# A minibinder on the helical surface of a GntR-type domain

The surface covered by this binder centres on one helix of an HTH gntR-type domain-containing protein. Small alanine and serine side chains lie among charged ones there, next to a glutamate pair at the end of another helix. The binder has 82 residues and meets this surface mainly through its helices 1 and 4.

Target sequence: MVIEFDPTQPKWTQIADDLRAKIASGEYPPRTLISEVQLERDYGVARITVRKATAALREEGLITTTPGMGSFVAG

Starting binder: SGEGGEEYSAEERAEIRAVIKEAADLPAELEKISPEEARRRLDEFIRKLKRRSIARRMPIFKRLLIRRLRKRLAEKEAAAAQ

The two are predicted to dock like this:
């Protein structure tokens, strides 16, 4: 189920918060693949928007990137 | 209203990680106790979450996390108890 965006706030921050909540609730356990392509589909946004959200999560240490494979939930 | 591009401080990032770790550990803990005890434990966790300063500064994250915790643990509780 995809969140409804608040049009007064950037979509990427809302996606980041939703991903944080999925990680925190255990819906995305450690080592879950975070697919940018799937996120584009799930949230209905451009690649750059998804990448802003995943970059924030990476800065926070919530996901890590494996070269050639994508990003995975840390832990 | 919120604008994009904000970065959390190192201390805030640590608080976010702590909340996430505590929340992610909760389902396994709740599987080990009765449905009634699990409900009380979840309610206690949510009360404490609402008092955390980082969760207050992240209202969207807080709302989504609470919703997901209630849904996920209710599903596990129902499967285990019924």
């Amino acid at each position: 189920m995809v969140i409804e965006f608040d049009p007064t706030q950037p979509k990427w921050t809302q996606i980041a918060d939703d991903l944080r909540a999925k990680i925190a609730s255990g819906e995305y356990p450690p080592r879950t693949l975070i697919s940018e392509v799937q996120l584009e589909r799930d949230y209905g946004v451009a690649r750059i928007t998804v990448r802003k959200a995943t970059a924030a999560l990476r800065e926070e240490g919530l996901i890590t990137t494996t070269p050639g494979m994508g990003s995975f939930v840390a832990g | 209203s919120g604008e994009g591009g904000e970065e959390y401080s190192a201390e805030e990032r640590a608080e976010i990680r702590a909340v996430i770790k505590e929340a992610a550990d909760l389902p396994a803990e709740l599987e080990k106790i009765s449905p009634e005890e699990a409900r009380r434990r979840l309610d206690e966790f949510i009360r404490k979450l609402k008092r955390r300063s980082i969760a207050r500064r992240m209202p969207i994250f807080k709302r989504l996390l609470i919703r997901r915790l209630r849904k996920r643990l209710a599903e596990k509780e129902a499967a285990a108890a019924q």

Each round makes one change in the current lead, the best design so far, which is replaced only if the variant ranks better. All structures and outcomes come from computational prediction, with no laboratory measurement behind them.

## Round 1: p.Leu65Ile

The change p.Leu65Ile, in binder helix 4, ranks far worse than the starting design. Both isomers rest against target Ala24 and Ser25, but binder Phe61 loses touch with target Ala24. Branching next to the backbone may disturb the close fit of this helix.

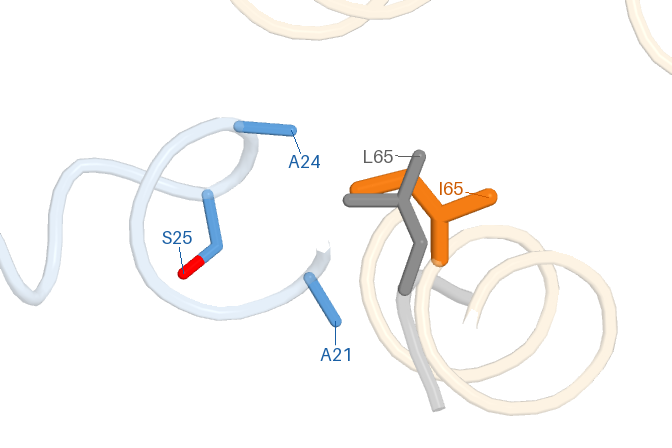
The p.Leu65Ile site, with the old side chain in gray, the new one in orange and target Ala21, Ala24 and Ser25 in blue. Throughout, dashed lines are the polar contacts of just the one model drawn; the description keeps to bonds found in a majority of the models.

## Round 2: p.Arg68Glu

Reversing a charge in helix 4 with p.Arg68Glu ranks far worse. The arginine forms salt bridges with target Asp18 and Glu27 and lies along target Ala21, Lys22 and Ser25. Glutamate gives up these contacts and sits near target Glu27, which probably repels it.

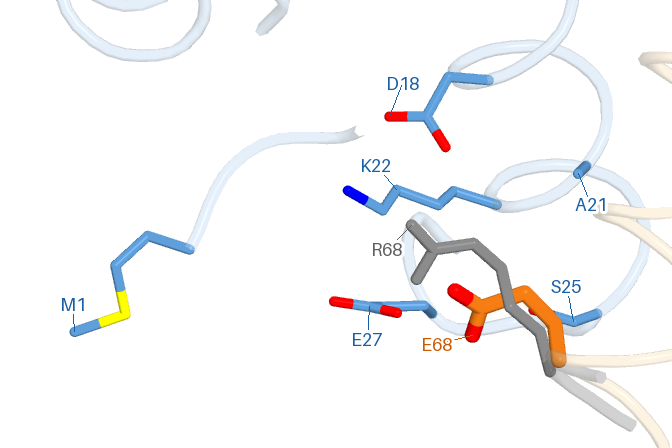
The p.Arg68Glu change among target Asp18, Ala21, Lys22, Ser25 and Glu27.

## Round 3: p.Arg17Gln

With p.Arg17Gln in helix 1, the design ranks far worse. Arginine donates a hydrogen bond to the backbone of target Glu60. The shorter glutamine may not reach it, although the variant cannot be placed reliably enough to tell.

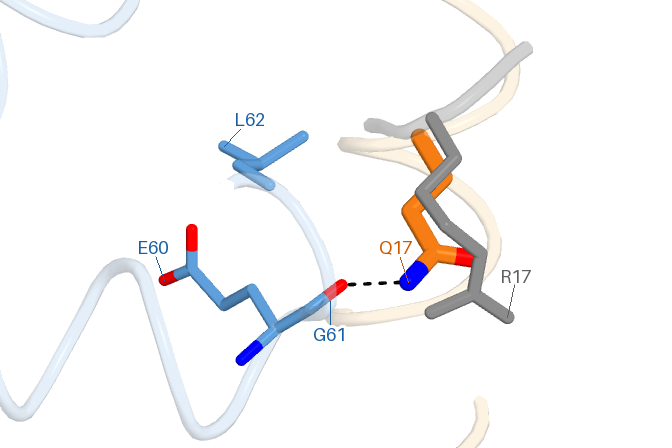
The p.Arg17Gln change beside target Glu60, Gly61 and Leu62.

## Round 4: p.Ile16Tyr

The neighbouring change, p.Ile16Tyr, also ranks far worse. Isoleucine only grazes target Glu60 and Leu62, and the tyrosine variant has no dependable predicted arrangement. The ring may be too bulky, but there are no contacts to confirm this.

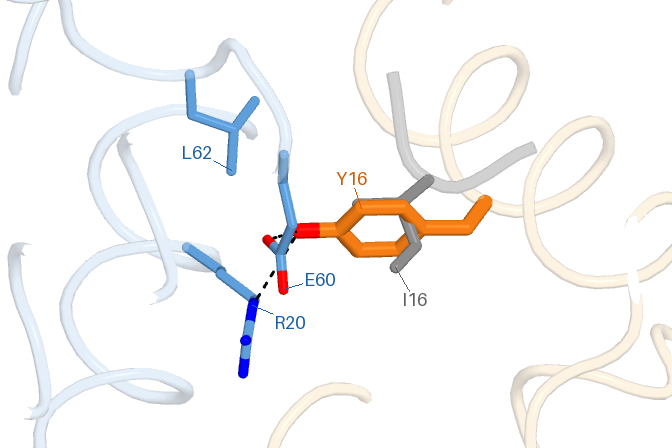
The p.Ile16Tyr change with target Arg20, Glu60 and Leu62.

## Round 5: p.Ile20Val

Shortening a helix 1 side chain through p.Ile20Val ranks far better, and this variant becomes the current lead. Valine keeps the nonpolar contacts with target Ile23, Ala24 and Leu62. Elsewhere, binder Glu7 gains a salt bridge to target Arg20, and binder Ala24 settles against target Ala24. Removing one carbon plausibly lets the helix seat more closely.

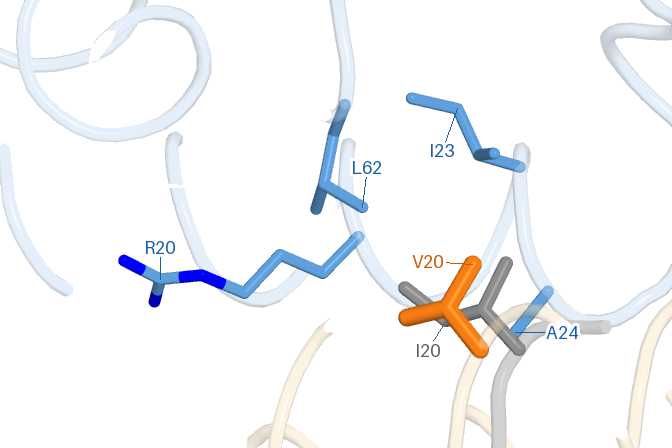
The p.Ile20Val change facing target Arg20, Ile23, Ala24 and Leu62.

## Round 6: p.Leu65Val

Against the new lead, p.Leu65Val ranks worse. Leucine covers target Ala24 and Ser25, whereas valine merely brushes target Ala21 and Ala24. Binder Met58 and Ile60 gain contacts with target Asp17, but the salt bridge from binder Glu7 disappears. Together with round 1, this suggests a preference for leucine's reach and shape over β-branched side chains.

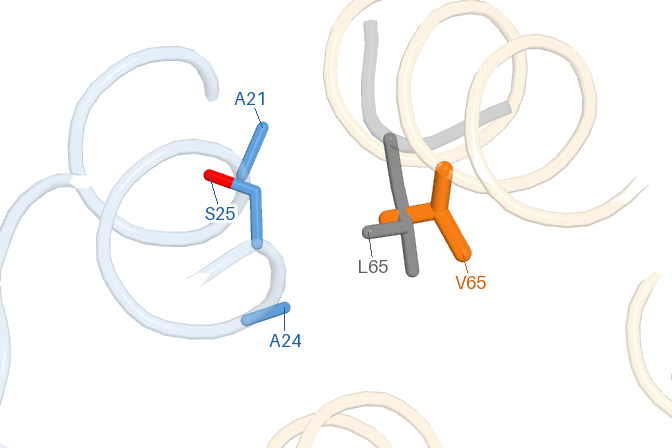
The p.Leu65Val change near target Ala21, Ala24 and Ser25.

## Round 7: p.Arg13Leu

The helix 1 variant p.Arg13Leu ranks far worse. Arginine lies against target Glu59 and Glu60 and hydrogen-bonds to the backbone of the former. With leucine, the binder's placement is uncertain, perhaps because a shorter, nonpolar side chain offers this acidic patch little.

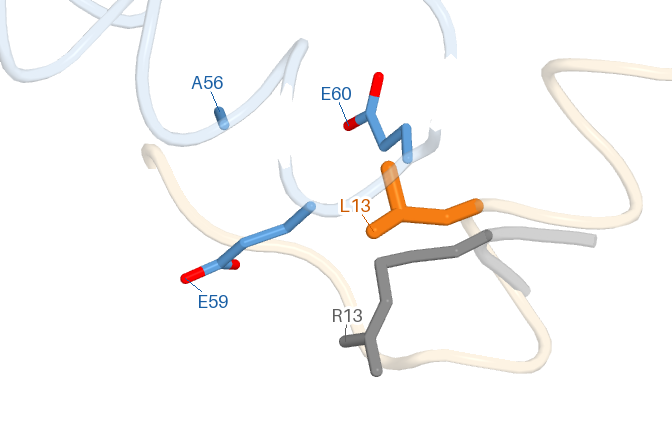
The p.Arg13Leu variant superimposed on the earlier design's pose, with target Ala56, Glu59 and Glu60.

## Round 8: p.Pro27Val

Farther along helix 1, p.Pro27Val ranks better and is carried forward. Proline scarcely reaches target Ser25, while valine packs against it. Binder Ala24 and Phe61 lose packing with target Ala24, as does binder Leu65 with target Ser25. The new contact may outweigh these losses, and restoring a backbone NH could also help the helix.

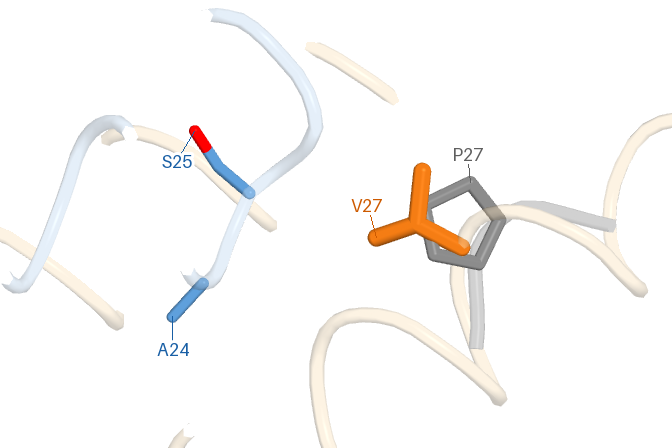
The p.Pro27Val change next to target Ala24 and Ser25.

## Round 9: p.Arg68Gly

Removing a side chain with p.Arg68Gly leaves the ranking essentially unchanged, so the current lead keeps arginine. The salt bridges to target Asp18 and Glu27 vanish, and glycine only skims target Ser25. In possible compensation, binder Leu65 regains target Ser25 and binder Arg72 hydrogen-bonds to the backbone of target Gly26. Round 2 therefore seems to reflect the added negative charge more than the lost bridges, although the lead has since changed.

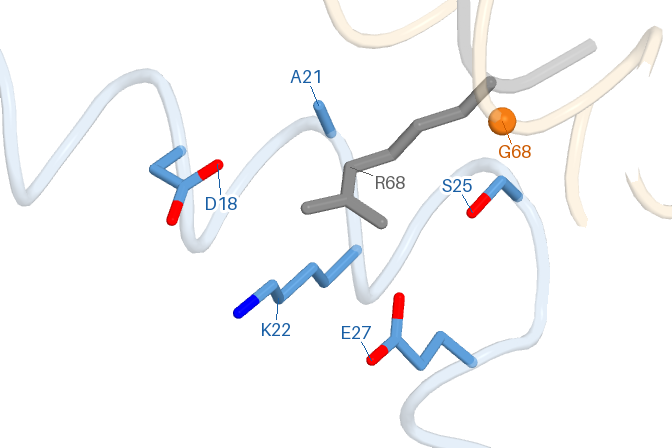
The p.Arg68Gly change with target Asp18, Ala21, Lys22, Ser25 and Glu27.

## Round 10: p.Phe61Ile

In helix 4, p.Phe61Ile ranks far worse. The phenyl ring spans target Asp17, Arg20 and Ala21, while isoleucine reaches only the first two. Binder Met58 also leaves target Arg20, and new contacts from binder Tyr8 do not rescue the design. A broad, flat ring appears to cover this stretch better.

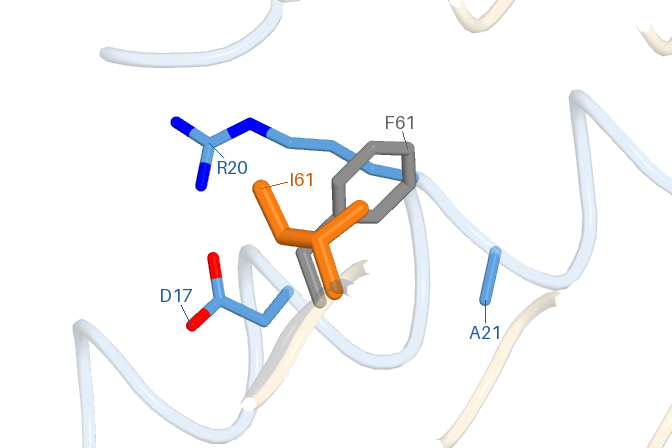
The p.Phe61Ile change over target Asp17, Arg20 and Ala21.

## Round 11: p.Ile16Lys

Introducing a charge with p.Ile16Lys ranks far worse. In the current lead, isoleucine rests on target Glu60. Lysine instead pairs with target Asp17, close to the positive target Arg20, and binder Arg17 loses its hydrogen bond to target Glu60. Repulsion and disrupted helix 1 contacts probably cost more than the salt bridge returns.

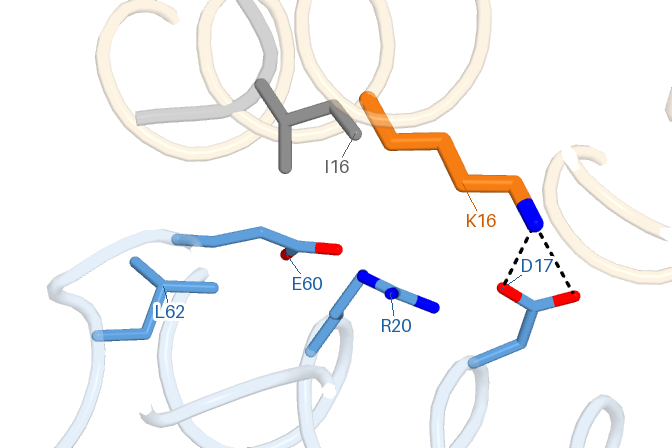
The p.Ile16Lys change among target Asp17, Arg20, Glu60 and Leu62.

## Round 12: p.Leu64Tyr

The ranking is far worse with p.Leu64Tyr in helix 4. Leucine touches target Ile3, Asp17 and Asp18, and tyrosine keeps all but Asp17. The rigid ring may fit poorly, though so small a contact difference hardly explains the drop.

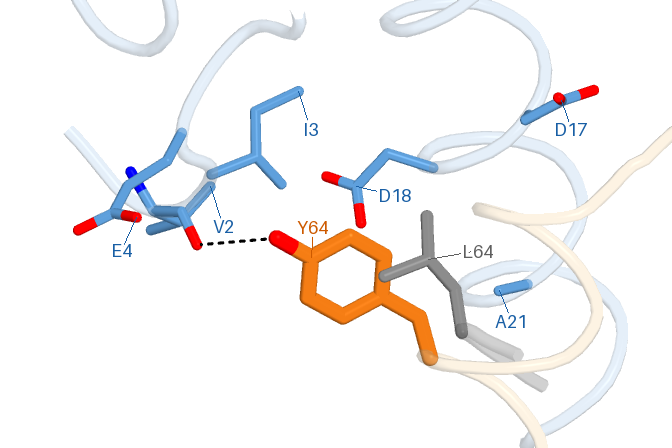
The p.Leu64Tyr change near target Ile3, Asp17, Asp18 and Ala21.

## Round 13: p.Val20Ile

The reversion p.Val20Ile ranks worse. Isoleucine adds target Arg20 to valine's partners, but binder Ile16 and Arg17 stop packing against target Glu60. Consistent with round 5, extra bulk seems to hinder the seating of helix 1.

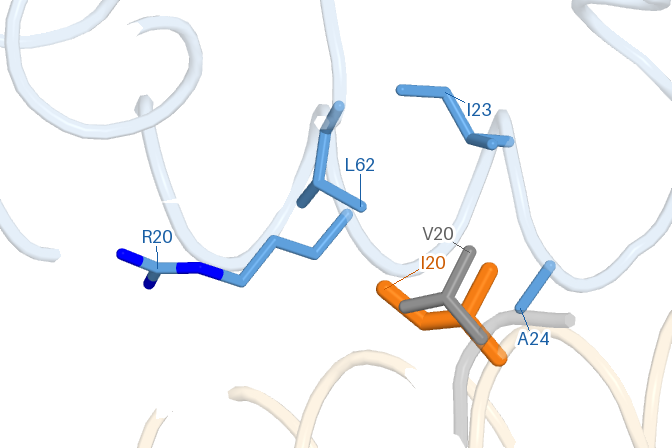
The p.Val20Ile change with target Arg20, Ile23, Ala24 and Leu62.

## Round 14: p.Phe61Met

Exchanging a ring for a flexible chain, p.Phe61Met ranks far worse. Methionine stays against target Asp17 and Arg20 and adds a backbone hydrogen bond to that aspartate. Like isoleucine, however, it misses target Ala21, which again suggests that the ring's coverage matters.

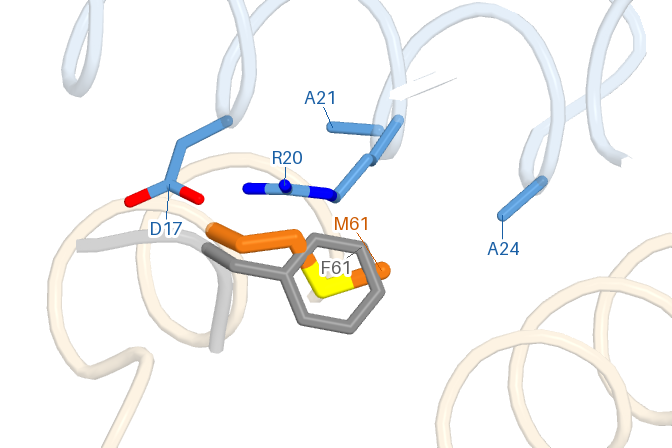
The p.Phe61Met change beside target Asp17, Arg20, Ala21 and Ala24.

## Round 15: p.Arg13Met

The p.Arg13Met variant ranks far worse. Arginine lies across target Glu59 and Glu60, whereas methionine yields no trustworthy model of the complex. Since leucine behaves similarly, the charged, hydrogen-bonding tip is probably what this site needs.

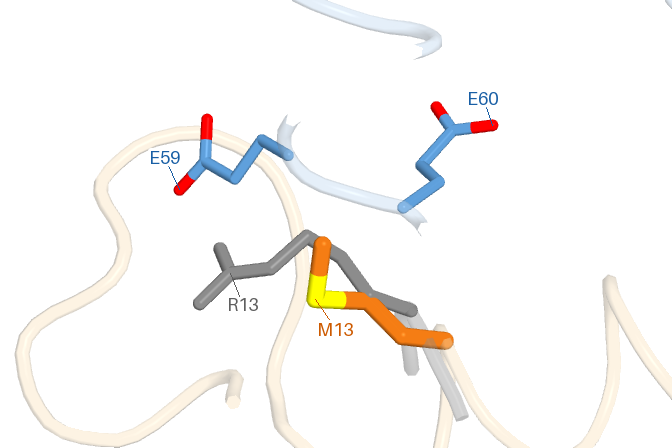
The p.Arg13Met change with target Glu59 and Glu60.

## Round 16: p.Ala23Met

Enlarging a helix 1 residue through p.Ala23Met ranks worse. Both side chains touch target Ala24, so methionine gains no partner, while binder Arg17 loses its packing against target Glu60. The helices may approach too closely here for a long side chain.

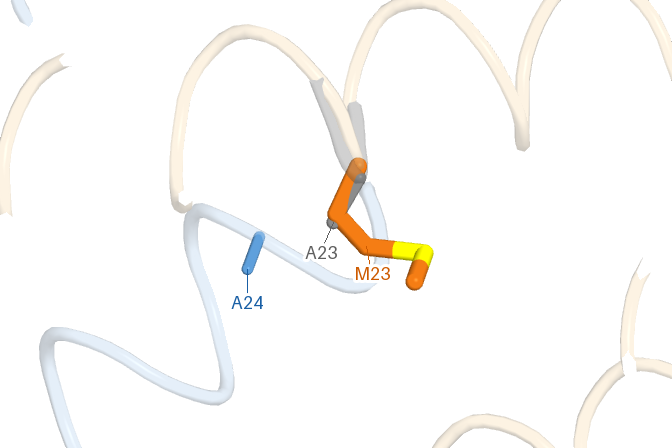
The p.Ala23Met change opposite target Ala24.

## Round 17: p.Val20Met

With p.Val20Met, the design ranks far worse. Methionine keeps target Ile23, Ala24 and Leu62 and also reaches target Arg20. Yet binder Ile16 and Arg17 lose packing with target Glu60, as does binder Arg68 with target Ser25. The longer side chain may wedge the surfaces apart.

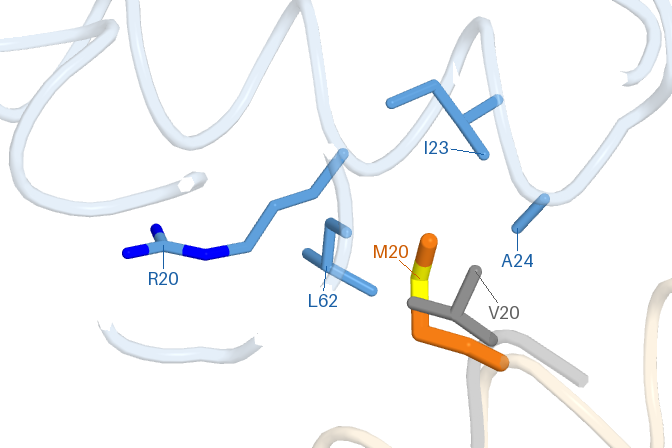
The p.Val20Met change facing target Arg20, Ile23, Ala24 and Leu62.

## Round 18: p.Ile60Leu

Early in helix 4, p.Ile60Leu ranks better and joins the current lead. Both isomers lie against target Gln14 and Asp17, so the contacts do not explain the gain. Leucine's greater tendency to form helices is one possible cause.

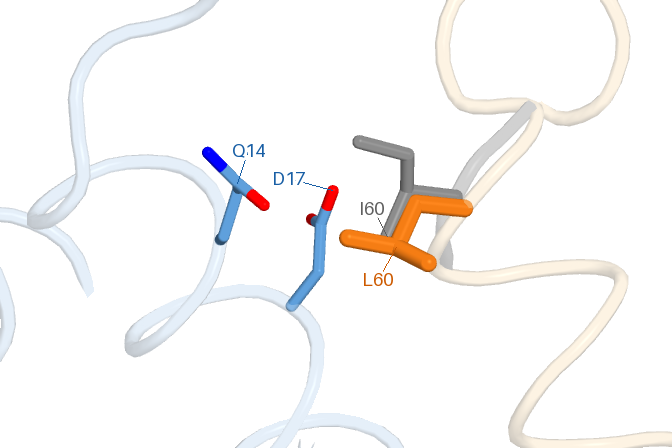
The p.Ile60Leu change next to target Gln14 and Asp17.

## The resulting design

The best design overall combines p.Ile20Val, p.Pro27Val and p.Ile60Leu. It ranks far better than the start, and its interface is predicted with confidence.

Final binder: SGEGGEEYSAEERAEIRAVVKEAADLVAELEKISPEEARRRLDEFIRKLKRRSIARRMPLFKRLLIRRLRKRLAEKEAAAAQ

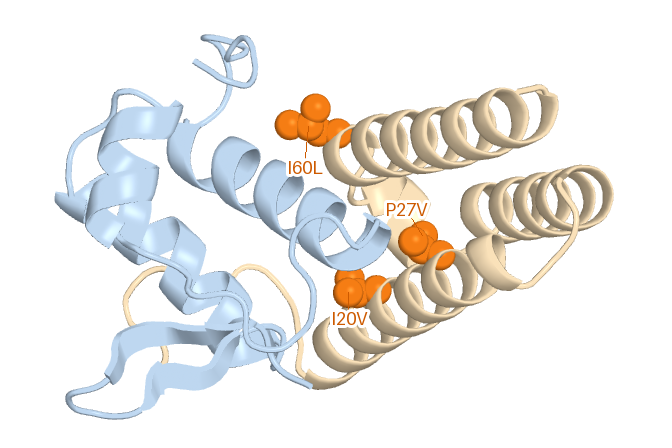
The whole final complex, with the target in pale blue, the binder in pale orange and the side chains that differ from the start as orange spheres.

## What this target wants from a binder

On binder helix 1, the predictions favor compact nonpolar side chains: Val20 against target Ile23, Ala24 and Leu62, Ala23 against target Ala24, and Val27 against target Ser25. Around target Glu59 and Glu60, they favor binder Arg13 and Arg17, with a nonpolar Ile16 alongside.

On binder helix 4, they favor the ring of Phe61 across target Asp17, Arg20 and Ala21, supported by leucines at binder positions 60, 64 and 65. Binder Arg68 makes conspicuous salt bridges, yet glycine serves about as well.

For predicted binding, the things to avoid in the binder are extra bulk at 20 and 23, tyrosine at 16 or 64, lysine at 16, β-branching at 65, glutamate at 68, and loss of Arg13, Arg17 or the ring at 61.